Designing a nanobody against a DUF86 protein

The target was a DUF86-containing protein from a mine drainage metagenome.

Target sequence: MTTESERDARRIDDMLDVLRDLREHLRIGWEAFSRDRDTQKIVAYDLMILGEAAGKLSKRTQKANPSIPWDDIVEYRNDLIHEYQRIDLEGTWDFVTQKLPALERRLRRARVAPTRPD

Starting nanobody, numbered sequentially along the chain: QVQLVESGGGPVEAGGSLRLSCAASGRTSSIRAMAWFRQAPGKEREFLSVLNWRYDRTSIADSVKGRFTMSRDPAKITVYLQMNGLKPEDTAVYYCAASSDIFVLKNPFPEYYDDWGQGTQVTVSS

Predicted structure:
């Protein structure tokens, strides 16, 4: 039987995998990204997976890591479901190139400091 | 870089109202959200409200819900904080902040905001 802590660790690992995938897809540069609809679709899908994993995380783990904007990451997924064709290309580029390292560090800290079991 | 200028603060009697404004200039195309915070002497900055630019959504802190309302000017990069039913405990310096982070929809944490104004003083007398 999988514990809540083990499930949360798996969900954090999924989020970290998504962040690595996002970096890889944007290595083609801004000019290529802004013109490549297939890459834009993959990136939108990755952002939706990020939100899904965040939403499945236990409230205990979310509260233990309050500097991560869990609700906002989940809500961004919900908005993308209805507005995929209008993805914020510049904002996504800026996130991956400027903000992603900080989120990755916070997630790694959350990963190695699990809450105590009940 | 984004420059933010708050205005509209000042003295007000308890029960009164004020409207704060924050105008953005500079590289405003990078803005994804704008927020209001306040800081009373000796306290940490307190989140009040955020407006997300892409979704035209506001979120407001429970402590001021029902009394404070955030809005924006659709023609300019300007946000407002309408403050009603002011109390002496609302006395603080009020700050405007801006973020380029796509994950700032309800985010209350100051470290997610890249640019800050100098603040405007609100003083509520009893």
């Amino acid at each position: 039987m999988t514990t809540e802590s083990e499930r949360d660790a798996r969900r954090i690992d999924d989020m970290l995998d998504v962040l690595r995938d996002l970096r890889e897809h944007l290595r083609i540069g801004w000019e290529a990204f802004s013109r490549d609809r297939d890459t834009q679709k993959i990136v939108a899908y990755d952002l939706m997976i990020l939100g899904e994993a965040a939403g499945k995380l236990s409230k205990r783990t979310q509260k233990a890591n309050p500097s991560i904007p869990w609700d906002d990451i989940v809500e961004y997924r919900n908005d993308l479901i209805h507005e995929y064709q209008r993805i914020d290309l510049e904002g996504t580029w800026d996130f991956v190139t400027q903000k992603l390292p900080a989120l990755e560090r916070r997630l790694r800290r959350a990963r190695v400091a699990p809450t105590r079991p009940d | 870089q984004v420059q933010l200028v708050e205005s509209g603060g000042g003295p007000v009697e308890a029960g009164g109202s004020l409207r704060l404004s924050c105008a953005a200039s500079g590289r405003t195309s990078s803005i994804r959200a704008m927020a209001w915070f306040r800081q009373a002497p000796g306290k940490e900055r307190e989140f009040l409200s955020v407006l997300n630019w892409r979704y035209d959504r506001t979120s407001i802190a429970d402590s001021v819900k029902g009394r404070f309302t955030m809005s924006r000017d659709p023609a300019k990069i300007t946000v407002y904080l309408q403050m009603n039913g002011l109390k002496p405990e609302d006395t603080a310096v009020y700050y405007c902040a801006a973020s380029s982070d796509i994950f700032v929809l309800k985010n209350p944490f100051p470290e997610y905001y890249d640019d800050w104004g100098q603040g405007t003083q609100v003083t509520v007398s009893s």

All structures and binding outcomes described here were predicted by computation, and none was measured in an assay.

The first variant, Tyr112His, scored below the starting nanobody, which served as the template. In CDR3, Tyr112 had packed against the target's Ser67, Pro69 and Arg106 and hydrogen-bonded to Arg106 and the Ser67 backbone. The variant could not be placed reliably, perhaps because the shorter histidine could not reach both bonding partners.

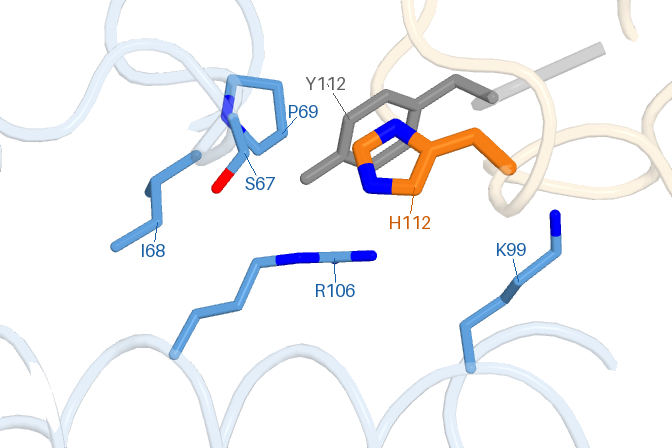
Tyr112His near the target's Ser67, Pro69 and Arg106, with the old side chain gray, the new one orange and target residues blue. In every panel, a dashed line is a polar contact in that particular model; the text follows the consensus of the predictions, so the two can differ.

Arg32Ile, in CDR1, had a negative predicted effect. The arginine had lain against the target's Asp88 and formed a salt bridge with it. Isoleucine has no charge to offer a carboxylate, which may explain why no clear binding mode emerged.

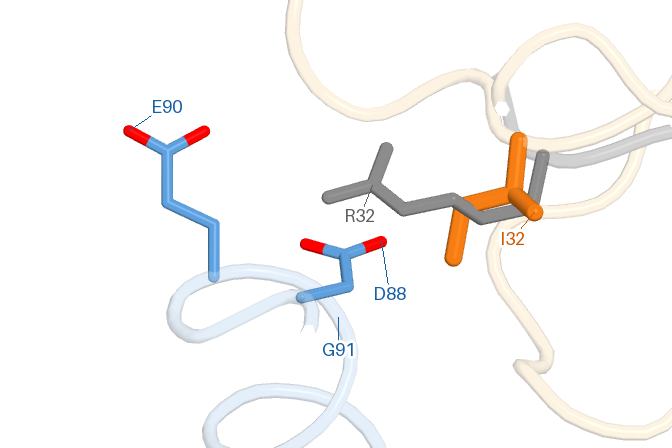
Arg32Ile near the target's Asp88, Glu90 and Gly91.

Ile102Tyr made the nanobody far less likely to bind, by the model. This CDR3 isoleucine had nestled against the target's Tyr76, Gly91 and Phe95, a largely nonpolar patch. The variant's position was uncertain, suggesting that a long ring with a polar tip fitted there poorly.

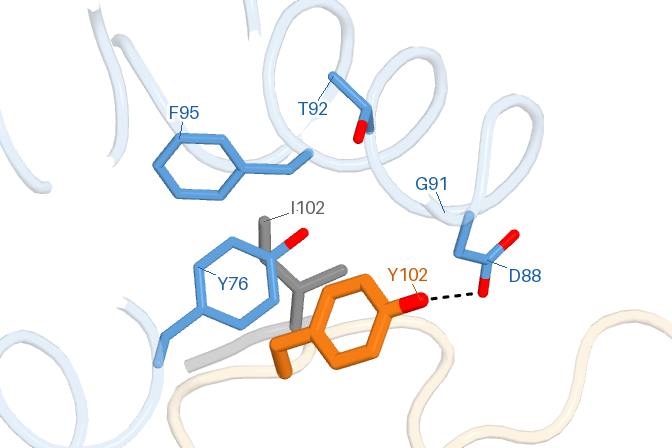
Ile102Tyr among the target's Tyr76, Gly91 and Phe95.

Tyr112Phe scored far below the template and gave no dependable complex. Phenylalanine keeps the ring but lacks the hydroxyl, so the hydrogen bonds to the target's Ser67 and Arg106 probably supplied something that packing alone could not.

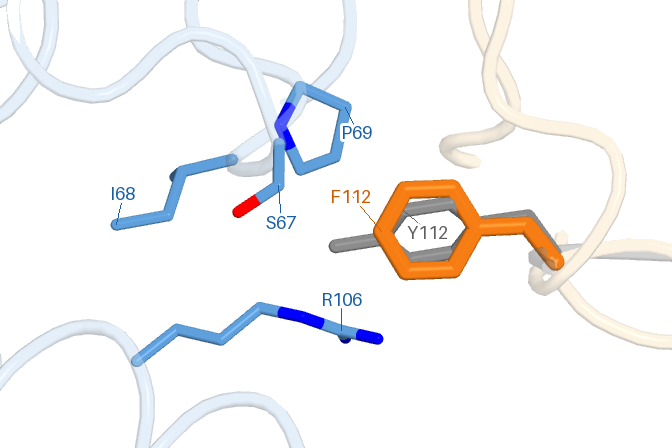
Tyr112Phe laid onto the template's pose, near the target's Ser67, Pro69 and Arg106.

For Ile102Phe, the predicted effect was negative, and the placement was again doubtful. Since both aromatic replacements fared poorly, the space beside the target's Tyr76 and Phe95 seemed unsuited to a bulky, rigid ring, with or without a hydroxyl.

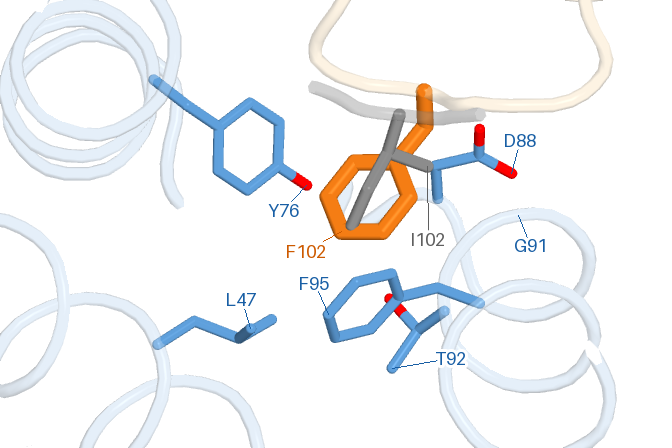
Ile102Phe among the target's Tyr76, Gly91 and Phe95.

Asp101Tyr, in CDR3, scored above the template. The aspartate had only packed against the target's Lys99, whereas tyrosine reached Phe95 as well. Nearby, the binder's Ser100 gained hydrogen bonds to the target's Asp94 and Lys99, although its Leu105 stopped packing on Asp72. Broader packing and the new bonds plausibly outweighed that loss. This variant became the template.

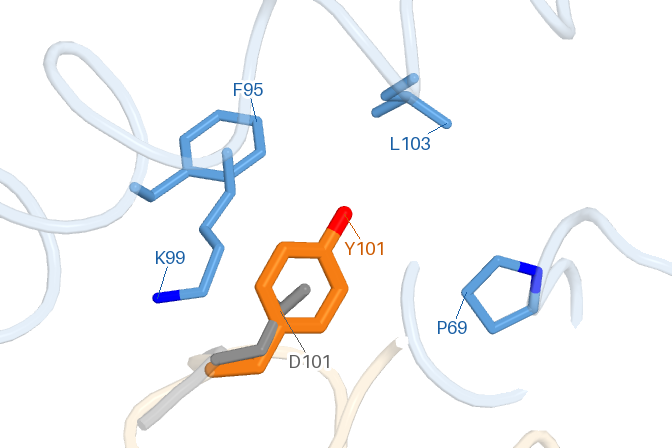
Asp101Tyr beside the target's Phe95 and Lys99.

The double mutation Arg54His/Ser100Ile was less likely to bind than the new template, by the model. In CDR2, histidine kept a hydrogen bond to the target's Arg86 backbone and added contacts with Arg86 and Asp88, but lost the arginine's salt bridge to Glu83. Ile100 packed against the target's Gln98 and Lys99 at the expense of the serine's hydrogen bonds. Extra packing apparently did not repay the lost polar interactions, though the two mutations could not be judged separately.

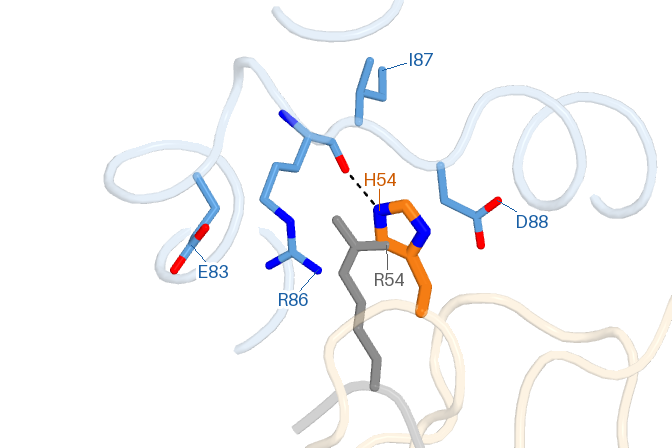
Arg54His near the target's Glu83, Arg86 and Asp88.

Tyr112His, repeated on the Tyr101 template, had a strongly negative predicted effect. Tyr112 had still bridged the target's Ser67 backbone and Arg106 while resting on Pro69. With histidine, the complex was once more poorly defined despite the gain at position 101.

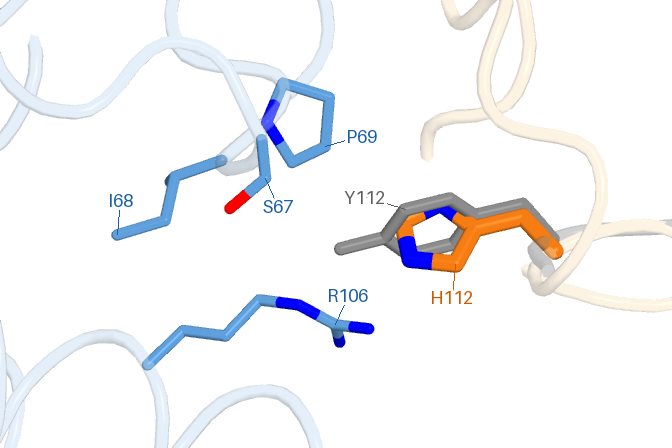
Tyr112His laid onto the template's pose, near the target's Ser67, Pro69 and Arg106.

Tyr112Pro scored far below the template, with no trustworthy pose. Proline offers neither the tyrosine's reach nor its hydroxyl, and it may also have distorted the CDR3 backbone.

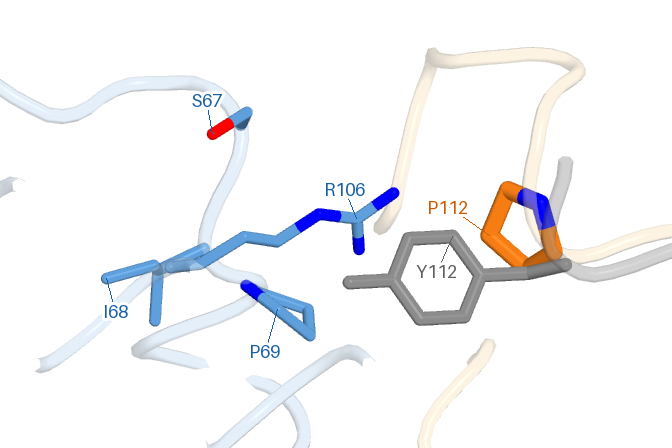
Tyr112Pro near the target's Ser67, Pro69 and Arg106.

With Arg57Tyr/Ile102Leu, binding was far less likely, by the model. Arg57 in CDR2 had formed a salt bridge with the target's Asp79, and Ile102 had packed on Tyr76, Gly91 and Phe95. Removing a charge was chemically the more drastic change, but the variant could not be positioned with confidence and neither mutation was isolated.

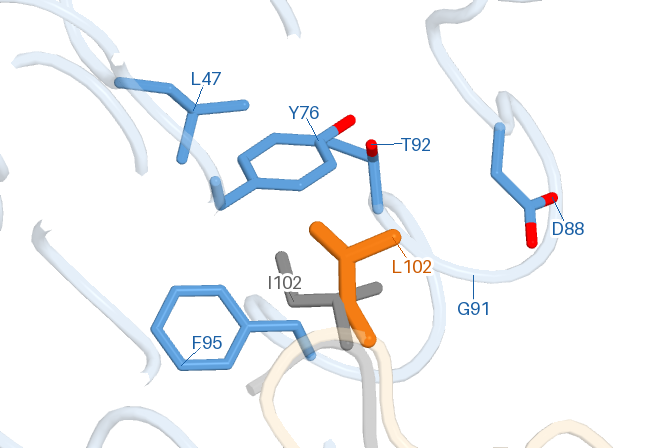
Ile102Leu among the target's Tyr76, Gly91 and Phe95.

The predicted effect of Arg32Phe/Tyr101Asp was strongly negative. It removed the charge paired with the target's Asp88 and the ring lying on Phe95 and Lys99, and no convincing complex remained. Both losses could have contributed, in keeping with the earlier single mutations at these positions.

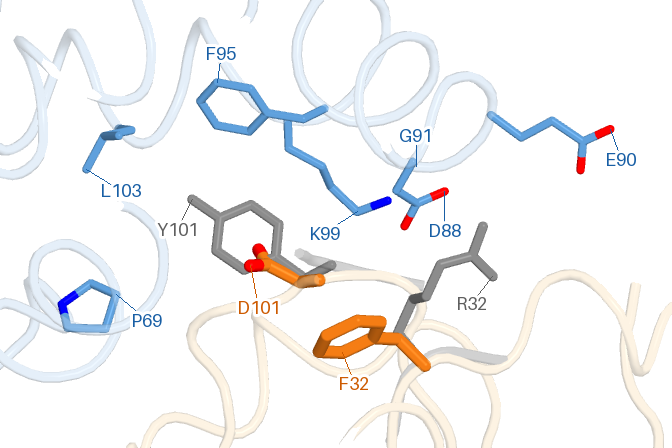
Arg32Phe/Tyr101Asp laid onto the template's pose, near the target's Asp88, Phe95 and Lys99.

Phe109Ser, in CDR3, scored far below the template. The phenylalanine had covered Pro66 and Ser67 in a target loop. A small polar serine probably could not replace that broad nonpolar face, and the binding mode became uncertain.

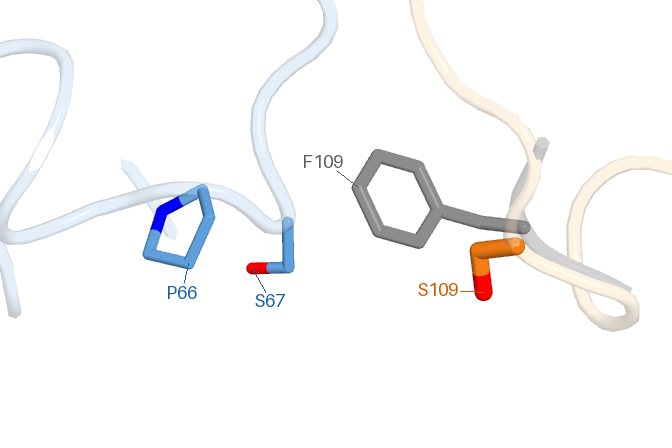
Phe109Ser laid onto the template's pose, beside the target's Pro66 and Ser67.

Tyr112Gly left the nanobody much less likely to bind, by the model, and without a settled orientation. Glycine has no side chain to pack on the target's Pro69 or to reach Ser67 and Arg106. Taken together, the substitutions here suggested a need for both ring and hydroxyl.

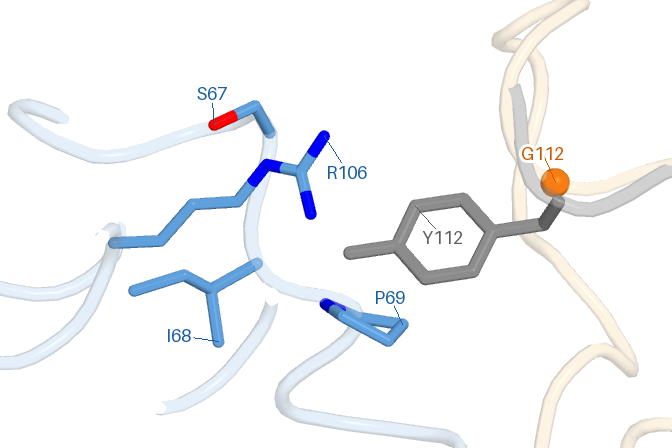
Tyr112Gly laid onto the template's pose, near the target's Ser67, Pro69 and Arg106.

Leu105Pro, in CDR3, had a positive predicted effect. Leucine had packed on the target's Glu75 and made a backbone hydrogen bond to Asp72. Proline, which has no backbone NH, instead lay against Ser67 and Pro69, and the nanobody shifted. In CDR2, Asn52 gained a hydrogen bond to the target's Asp72, Arg54 a salt bridge to Asp79, and Tyr55 packing on Glu75. The binder's Ser100, Tyr101 and Phe103 lost contact with the target's Asp94, Phe95 and Leu50, respectively. The benefit may therefore have come from reseating the whole interface. This variant became the template.

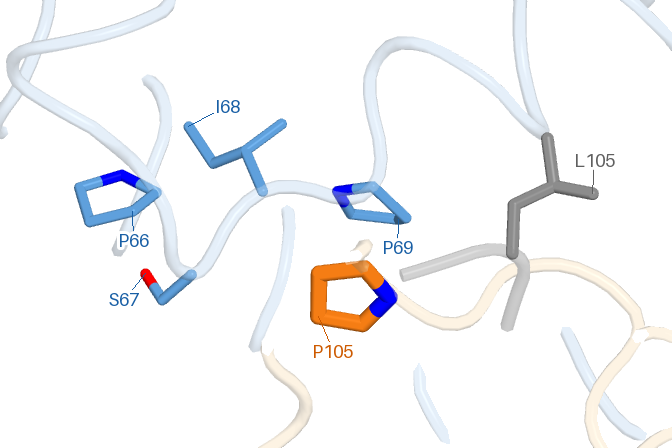
Leu105Pro with the old binder laid onto the new pose, near the target's Ser67 and Pro69.

Asn52Trp scored far below the Pro105 template. Asparagine had supplied the newly formed hydrogen bond to the target's Asp72. Tryptophan produced no credible pose, possibly because it was too large for this close polar contact.

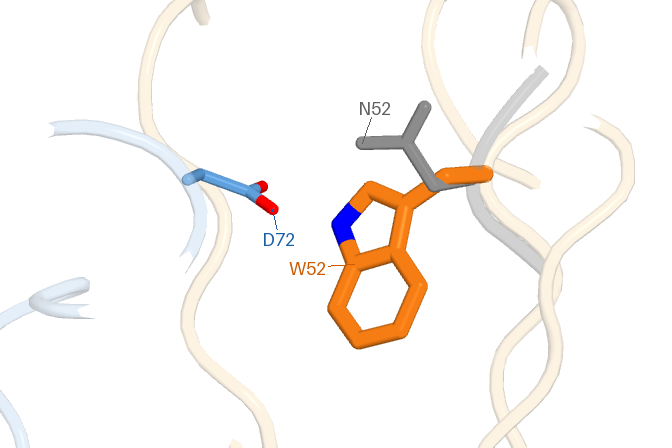
Asn52Trp laid onto the template's pose, beside the target's Asp72.

For Tyr55Gly, the predicted effect was strongly negative. The ring had rested along Glu75 and Asp79 on a target helix. Glycine removed that surface and may have loosened CDR2, and the nanobody's placement became unreliable.

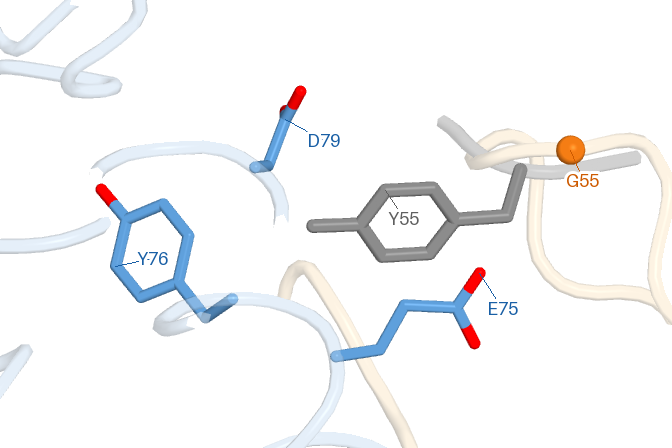
Tyr55Gly laid onto the template's pose, near the target's Glu75, Tyr76 and Asp79.

Ile102Leu/Lys106Arg was more likely to bind than the template, by the model. Leucine kept the contacts with the target's Tyr76, Gly91 and Phe95 and also reached Asp88. The binder's new Arg106 retained the lysine's salt bridge to the target's Asp71 and packed against it too, while Phe109 gained packing on Pro66. Both mutations preserved the chemistry and extended the contact, so neither could take sole credit. Leucine's acceptance here hinted that Arg57Tyr had caused the earlier decline, although the templates differed. Both mutations were kept.

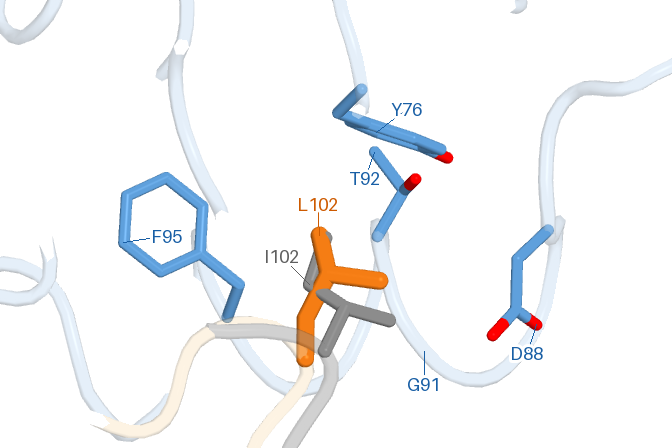
Ile102Leu among the target's Tyr76, Asp88, Gly91 and Phe95.

The best design thus carried Asp101Tyr/Ile102Leu/Leu105Pro/Lys106Arg. It scored far above the starting nanobody, and its interface was predicted with confidence.

Final sequence: QVQLVESGGGPVEAGGSLRLSCAASGRTSSIRAMAWFRQAPGKEREFLSVLNWRYDRTSIADSVKGRFTMSRDPAKITVYLQMNGLKPEDTAVYYCAASSYLFVPRNPFPEYYDDWGQGTQVTVSS

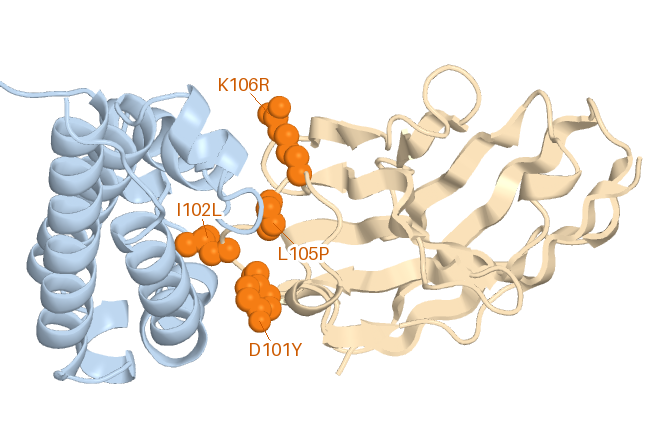
The final complex, with the target pale blue, the binder pale orange and the side chains that differ from the start as orange spheres.

Overall, the predictions favored a binder that covered the target's nonpolar patch around Tyr76 and Phe95, using an aliphatic residue at position 102 beside Phe103, which was never varied. Tyrosine was preferred to aspartate at 101, against the target's Lys99. The target loop from Pro66 to Pro69 suited the rings of the binder's Pro105 and Phe109, together with Tyr112, which hydrogen-bonded to the target's Ser67 backbone and Arg106.

The target's acidic residues called for positive charges and hydrogen-bond donors. In the final model, the binder's Arg32 paired with Asp88, Arg54 with Asp79, Arg57 with Asp72 and Glu75, and Arg106 with Asp71. The binder's Asn52 bonded to Asp72, and its Tyr55 lay along Glu75 and Asp79. The predictions disfavored aromatic rings at 102, tryptophan at 52, small residues at 55 or 109, and every tested replacement of Tyr112. They also went against each variant that removed Arg32, Arg54 or Arg57, although only Arg32 was tested alone.